The starting design is a nanobody modelled against an archaeal UbiE, a methyltransferase of ubiquinone and menaquinone biosynthesis. Its CDR1, CDR2 and nearby framework lie along a helix near the target's N-terminus, while CDR3 reaches from that helix to the surrounding loops.

The target: MNYNEEFWKKYADENESRYNEEFAKFTKDLAISLRCTSVLEIGCGTGIDLRLFPETFQIHGVDRNEYALNVAKEKFPAASFKKGSIIDLPFEDSSIDFVFTHGLLNYLDEETLEKGISEMYRVSRKYIMNCETFNNIEEKIDDNQTSRNMVKRWMDYKVRIVSDVDMHEDIEPEKKRFVLLRKI

The starting nanobody: QVQLQESGGGLVQAGGSLRLSCAASGTLSSYGVLGWYRQAPGKERELVAGILSSGDTGYADSVKGRFTISRDNAKNTVYLQMNSLKPEDTAVYYCAVKRYGGHYSDEPNFYWGQGTQVTVSS

A model of the two together, with the target as the first chain:
Amino acid sequence: MNYNEEFWKKYADENESRYNEEFAKFTKDLAISLRCTSVLEIGCGTGIDLRLFPETFQIHGVDRNEYALNVAKEKFPAASFKKGSIIDLPFEDSSIDFVFTHGLLNYLDEETLEKGISEMYRVSRKYIMNCETFNNIEEKIDDNQTSRNMVKRWMDYKVRIVSDVDMHEDIEPEKKRFVLLRKI
Amino acid sequence: QVQLQESGGGLVQAGGSLRLSCAASGTLSSYGVLGWYRQAPGKERELVAGILSSGDTGYADSVKGRFTISRDNAKNTVYLQMNSLKPEDTAVYYCAVKRYGGHYSDEPNFYWGQGTQVTVSS
């Protein structure tokens, strides 16, 4: 059967060729500057945000799509990719220095988001970063997406807000908000 | 958000032909896949045909050689030419688009039209 596998492989190649590495570069430089030695991306897909991390990091990606993870493992064998959901992350408490999301949380329903925030807090040791489409009052963007106010979502957790700013358009053209948290 | 409207469905005798159209209201440049799906009663929705921005196409085995997907960028429209129709092709046909930029592949980034009924009588 060639239409599903072959067709979607060609799509993945086209999608990757359009990727702007500035976000991956920014994220890697940030984690290094924060003295982190381990990183987890939740919703990592084919791992394209993680590929610039040096092999001195313990590099982790989690996604629900096993097909995307197989591509990730082939293209970035230095990293560990696991099938998993944000509501039940396959990591121990306080085991990952730098935990991040990039355009994932906008697609989650309320219940999944709430459990996901709890799981991100649980597995994080030092830092959590959310780069998501923002509005002060969360509202539907389209049939699939809801804007997020991640500072407000983190209010009930023992974290310090380190940064809460709009991403520069050269790094993130799709107008996302950069929220960086220190677990305390 | 793009709005998608299908047309061209209807009742046709087996062996006949139909041409489905999908008009978009909005910019399609941010979408990496334009496609047609169908859902027969009691069955799951399935991909029938897709076309990439490169022009590469893909078809379900059940329709290969009979159906042709195409697009007209000037009219912001996607077409499905359906030839040699069979009763098994009876379904609601949906136009769909998939967004570029998703680096995580499990995101629900398909956007759907309302659907158009195709009924193939024996």

Residues are numbered sequentially along each chain, not by an antibody scheme. All structures and binding effects here come from computer prediction, and none from the lab.

The binder's V33, L52, K98 and F110 cover an aromatic patch made of the target's F7, W8 and Y11. Binder residues S53, S54 and Y100 hydrogen-bond to target E14, while R99 and Y111 engage the target's loop from D142 to Q145. Each variant is built on, and compared with, the best design so far, which we'll call the template.

Does S29D+F110Y+Y111D make the complex less stable? Yes, it is predicted to be far less stable, with no reliable pose. In the template, CDR3's F110 rests against target W8, and Y111 hydrogen-bonds to target D142 and Q145. An aspartate at 111 gives up the ring and probably faces like charge, though the other changes may contribute.

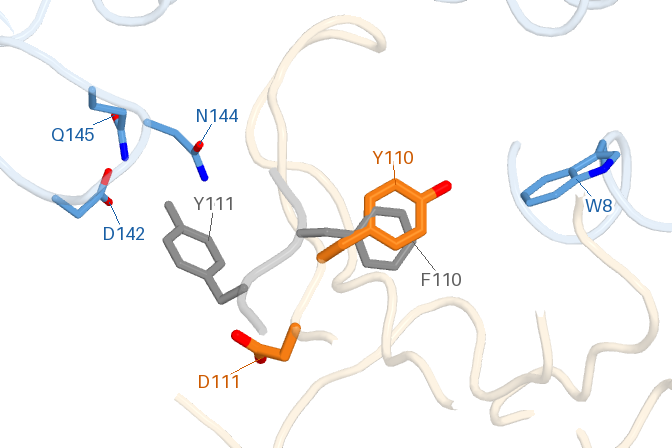
Binder changes Y111D and F110Y near target W8, D142, N144 and Q145, with old side chains gray, new ones orange and target residues blue. These views use one predicted model apiece and draw its polar contacts as dashes; some don't hold up in repeat predictions, and the text doesn't count them.

What happens to affinity with S29H+G58P+S105P? Predicted affinity falls sharply, and no convincing complex forms. The three original residues, one in each CDR, only graze the target, so lost contacts explain little. Proline restricts the backbone, and two new ones may distort the loops.

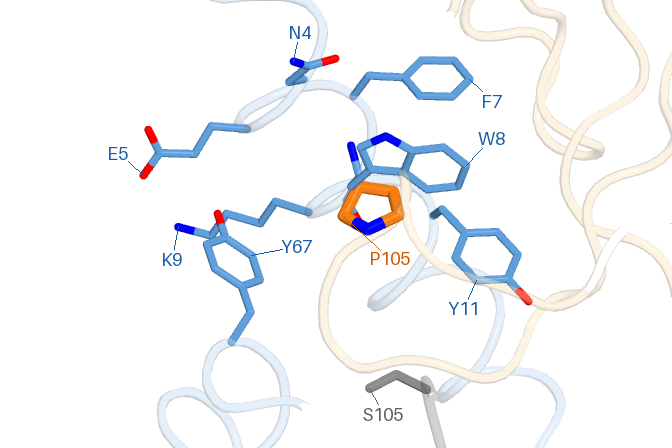
S105P laid onto the earlier design's pose, with target F7, W8, Y11 and Y67.

If the binder carried G32N+H103S, would it bind more strongly? No, it is expected to bind much more weakly, with no dependable placement. CDR1's G32 sits lightly by target Y11 and E14, and CDR3's H103 by target G43 to G45. Asparagine might crowd the first site or serine underfill the second, but such faint contacts can't settle it.

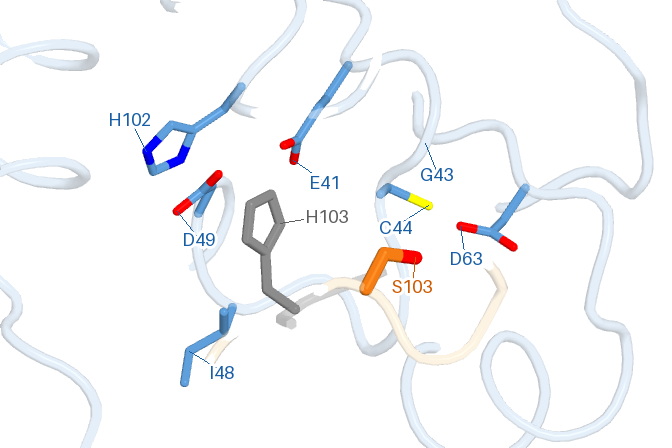
H103S laid onto the earlier design's pose, near target E41, G43, D49 and H102.

How does binding fare with S54Y+Y59D? It is badly impaired in the prediction, and the pose is uncertain. Both changes are in CDR2: one removes a serine that hydrogen-bonds to target E14, and the other puts a charge where a ring brushes target Y3. This variant alone can't apportion the loss.

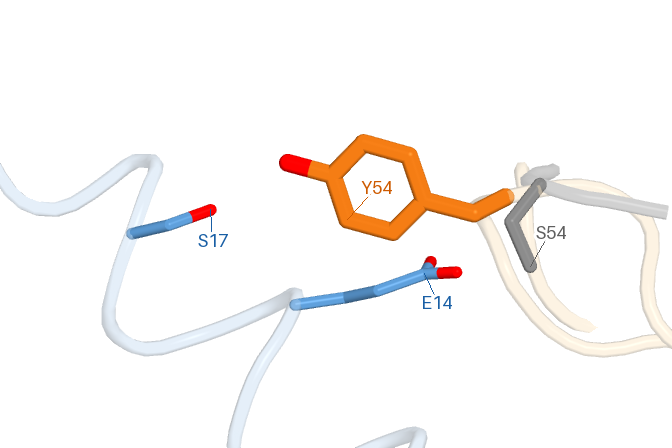
S54Y laid onto the earlier design's pose, beside target E14 and S17.

Does Y100R+F110Y+Y111E loosen the binder's hold? Yes, the modelled hold is greatly reduced, with no trustworthy pose. CDR3 loses the Y100 ring that lies along the target helix from Y11 to R18, and an acid again takes the spot beside target D142. Charge repulsion is plausible, although F110Y also accompanies both acidic changes.

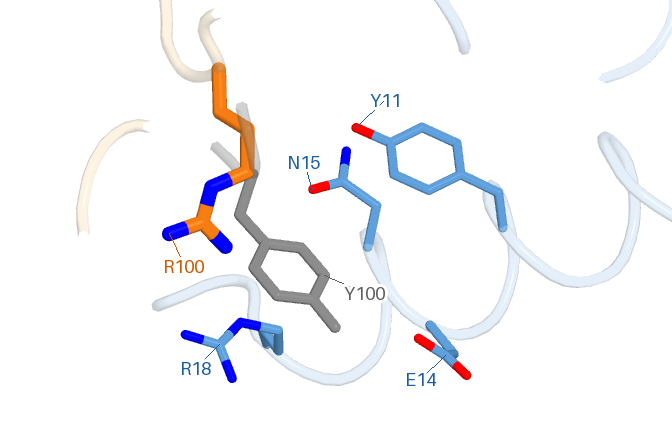
Y100R laid onto the earlier design's pose, among target Y11, E14, N15 and R18.

Would L52F+S105T give a firmer grip? No, the computed grip is less firm. In CDR2, phenylalanine meets the same target residues as leucine (F7, K10, Y11 and E14), but binder V33 and L47 lose touch with target W8, and S53 loses its bond to target E14. The larger ring may prop the surfaces apart, while position 105 stays peripheral.

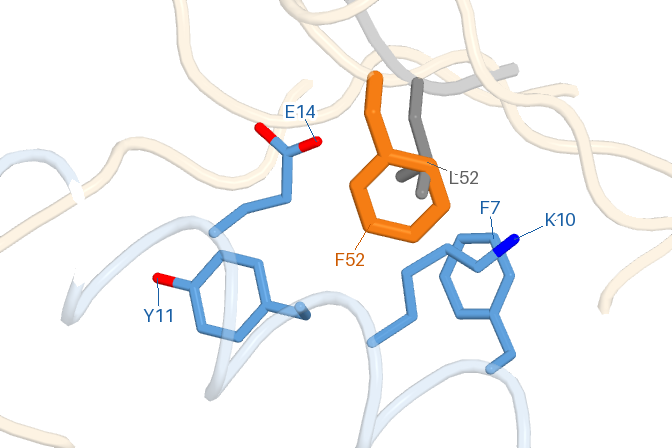
L52F against target F7, K10, Y11 and E14.

Is the association destabilized by G50W+R99N? Yes, predicted stability drops. The new CDR2 tryptophan reaches target F7 and K10, but the binder shifts, and its V33 and L47 come off target W8. In CDR3, position 99 trades a salt bridge with target D142 for a hydrogen bond to target Y107. The new contacts seem not to repay those displaced.

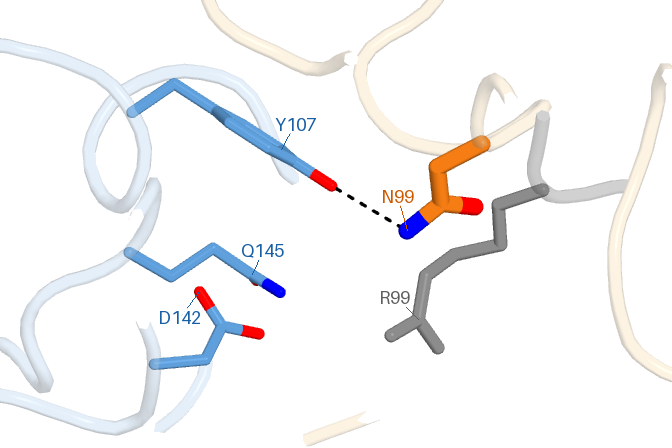
R99N with target Y107, D142 and Q145.

Where does Y100S+Y104K+P108T take affinity? Steeply down, by prediction, and no clear pose emerges. Binder Y104 has no consistent partner in this template, but Y100 covers part of the target helix and P108 leans on target Y107. Losing both that ring and the proline's rigidity could leave CDR3 poorly anchored.

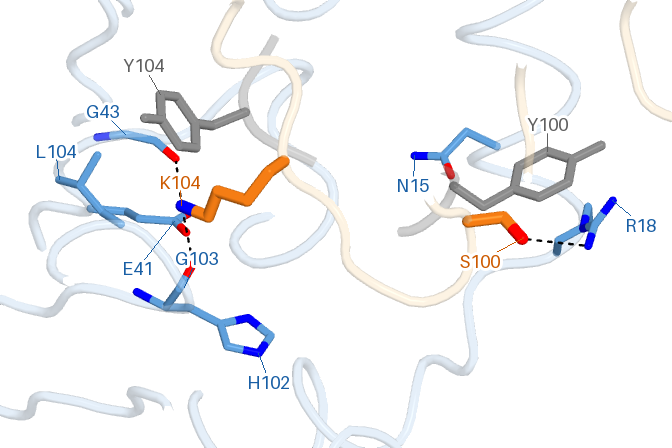
Y104K and Y100S, with target N15, R18, E41, G43 and H102.

Would G50P+I51V+L52G strengthen binding? No, modelled binding weakens greatly, and the binder finds no settled position. Glycine removes the side chain with which L52 spans target F7 to E14, and proline may disturb the start of CDR2. Either could be costly.

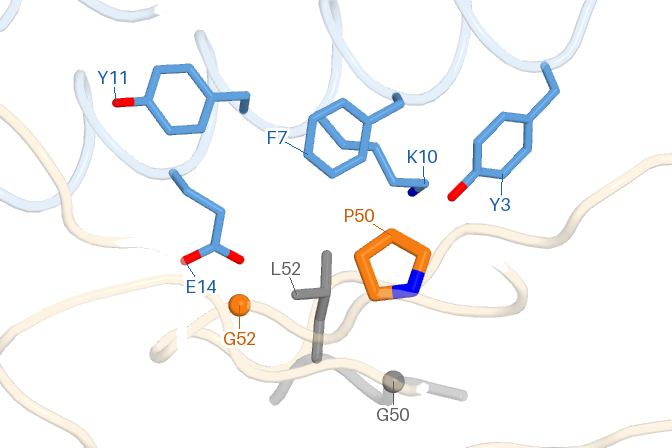
L52G and G50P near target Y3, F7, K10, Y11 and E14.

What is the outcome of G102P+H103Y+F110W? Predicted binding improves, and this variant becomes the template. Where histidine only skimmed the target's glycine-rich loop, Y103 fits against target G43, L104 and Y107. Binder W110 keeps the contact with target W8 and the backbone bond to target N144, while P102 makes only light contact. Better filling and a stiffer CDR3 are plausible reasons, but the three changes share the credit.

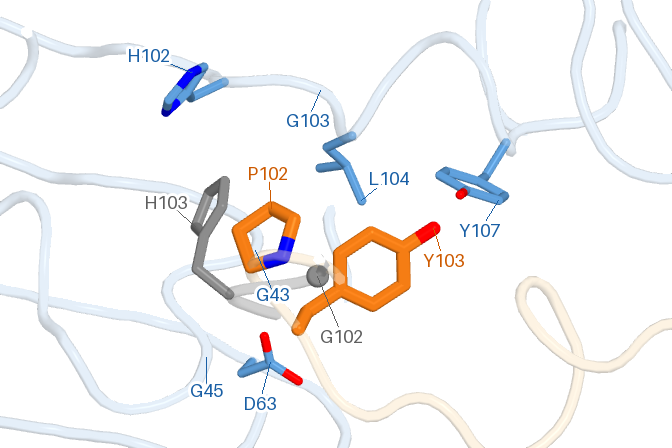
H103Y and G102P beside target G43, G45, L104 and Y107.

Does Y100D+N109S weaken the hold on the target? Yes, the predicted hold is far weaker. Binder D100 gains a salt bridge to target R18 and a hydrogen bond to target Y11, but keeps close packing only with target N15. Position 109 stays marginal, and binder S29 and S54 lose backbone bonds to the helix. The polar gains apparently can't replace a broad ring.

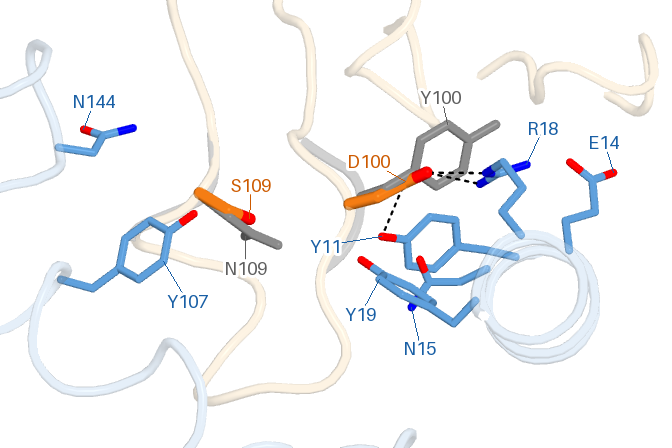
Y100D and N109S, with target Y11, N15, R18, Y107 and N144.

With S54Y+P108R, would the nanobody hold on more firmly? Yes, much more firmly in the prediction, and this becomes the template. Binder Y54 rests against target E14 instead of hydrogen-bonding to it. R108 keeps the backbone bond to target N144, adds packing there, and hydrogen-bonds to the backbone of target Y107.

The rest of CDR3 sits differently too: P102 meets target Y107, Y103 settles over target G45 and T46, and Y104 now lies deep among the target's loops. Neither change is tested alone, but S54Y is evidently tolerable here, which casts suspicion on Y59D in their earlier pairing.

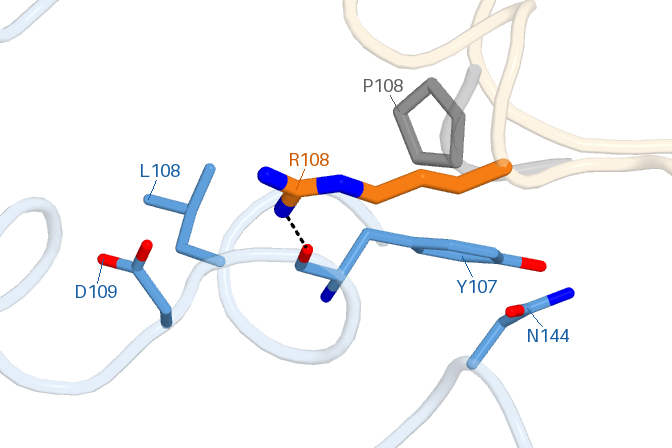
P108R with target Y107, L108, D109 and N144.

Is the complex less stable with S53D+Y103K? Yes, its computed stability is far lower. Binder K103 forms salt bridges with target E41 and D49, but the pose shifts and binder Y104 loses contacts with target G43 and D63. Those salt bridges may come at the price of the loop's fit. D53 only grazes target E14, though like charges there could also hurt.

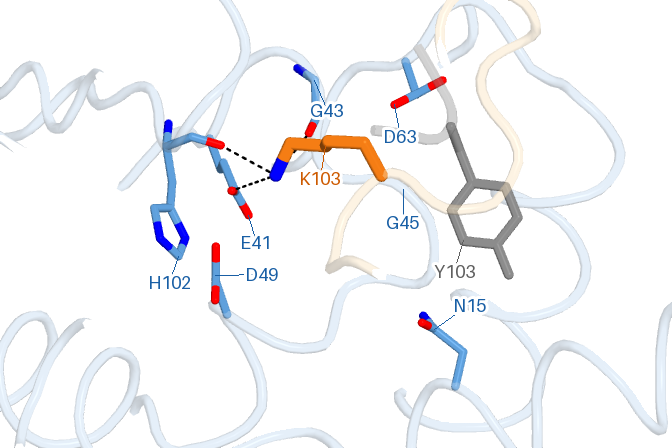
Y103K among target E41, G43, G45, D49 and H102.

How does affinity respond to G58D+P102I+Y103R? It is predicted to plunge, with no credible pose. CDR3 loses the proline touching target Y107 and the tyrosine covering target G45, T46, N65 and A68, while CDR2 gains a charge near target F7. A second basic residue fares poorly at 103, again in the company of other changes.

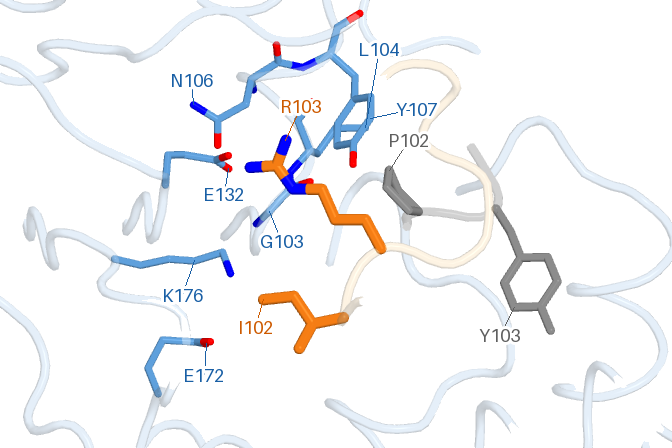
Y103R and P102I laid onto the earlier design's pose, near target L104, Y107, E132 and E172.

If the template carried L52I+Y104N+R108L, would binding get stronger? No, it is expected to get much weaker. Binder Y104 fills a pocket lined by target G43, D63, R64, S85, I86, L104 and L108, hydrogen-bonding to S85 and the backbone of I86. The shorter asparagine rests only against target Y107. Emptying the pocket looks like the main cost, though L108 in the binder also loses the arginine's bond to target Y107, and I52 no longer reaches target E14.

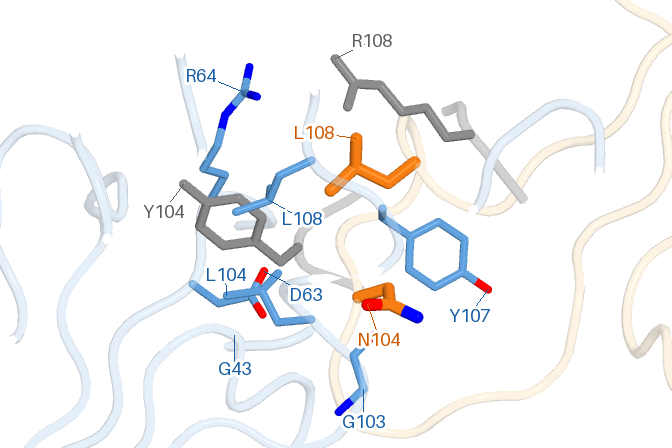
Y104N and R108L, with target G43, D63, R64, L104, Y107 and L108.

How does D56Y+P102H turn out? Modelled binding is severely impaired. In CDR2, Y56 touches target F7 and K10 but gives up the aspartate's salt bridge with K10. Binder H102 bonds to target D49 instead of leaning on target Y107, and binder Y104 loses hydrogen bonds to target R64 and S85. The proline may help hold its neighbors in place.

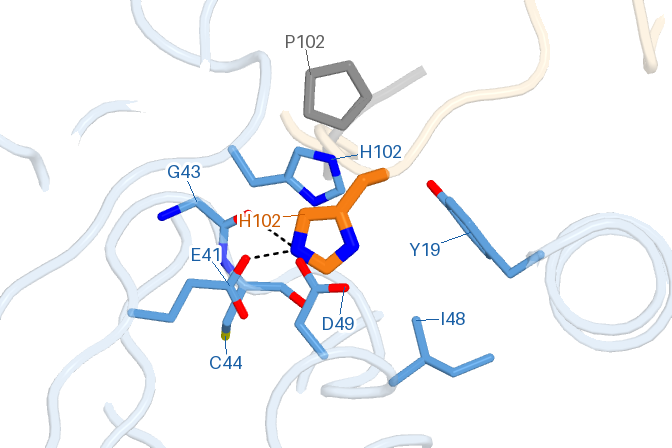
P102H, with the old binder laid onto the new pose, near target E41, G43, D49 and H102.

Does R99D+W110N+Y111N reduce the binder's grip? Yes, the predicted grip is drastically reduced, and no pose is well supported. Binder R99 makes only slight contact in this template, but W110 covers target W8, and Y111 lies along target D142 to N144. Small amides probably can't replace those rings, and D99 adds an acid to an already acidic neighborhood.

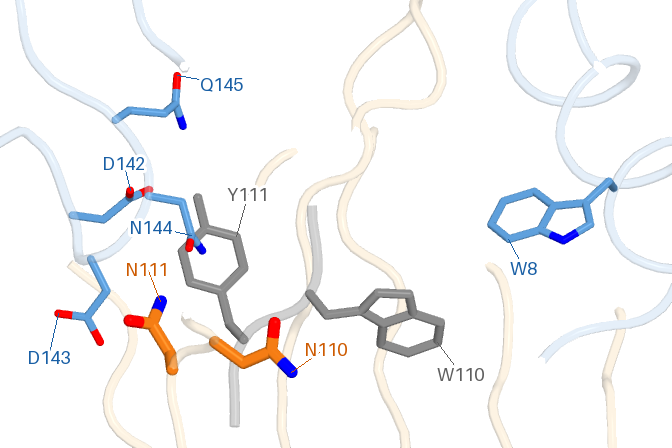
Y111N and W110N, with target W8, D142, D143, N144 and Q145.

The best design overall carries S54Y+G102P+H103Y+P108R+F110W. It has a confidently modelled interface and is predicted to bind far better than the starting nanobody.

Its sequence: QVQLQESGGGLVQAGGSLRLSCAASGTLSSYGVLGWYRQAPGKERELVAGILSYGDTGYADSVKGRFTISRDNAKNTVYLQMNSLKPEDTAVYYCAVKRYGPYYSDERNWYWGQGTQVTVSS

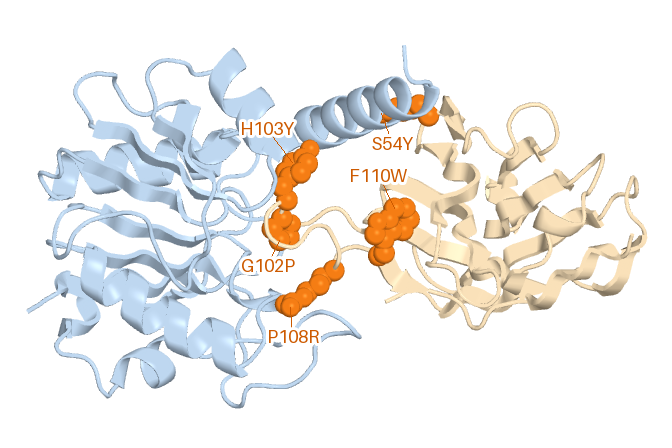
The whole final complex, with the target pale blue, the binder pale orange and side chains that differ from the start as orange spheres.

So what does this target want? Along its F7, W8 and Y11 helix, the predictions favor close coverage by binder V33, L47, L52, K98, Y100 and W110. Leucine suits position 52 and a broad aromatic ring suits 100. At the edge, binder Y54 lies against target E14 and D56 pairs with target K10.

In CDR3, they favor proline at 102 followed by two tyrosines, Y103 over the target's glycine-rich loop and Y104 filling the pocket by target S85 and I86. Binder E107 pairs with target R64, R108 reaches the backbone of target Y107, and Y111 joins Q1 against the target's D142 loop.

They disfavor extra bulk at binder positions 50 and 52, acids at 111, and small or charged replacements for the CDR3 rings. Since the changes all come in groups, these preferences are inferences. The recurring pattern is that a new salt bridge or hydrogen bond does not rescue predicted binding when well-fitted aromatic packing is lost.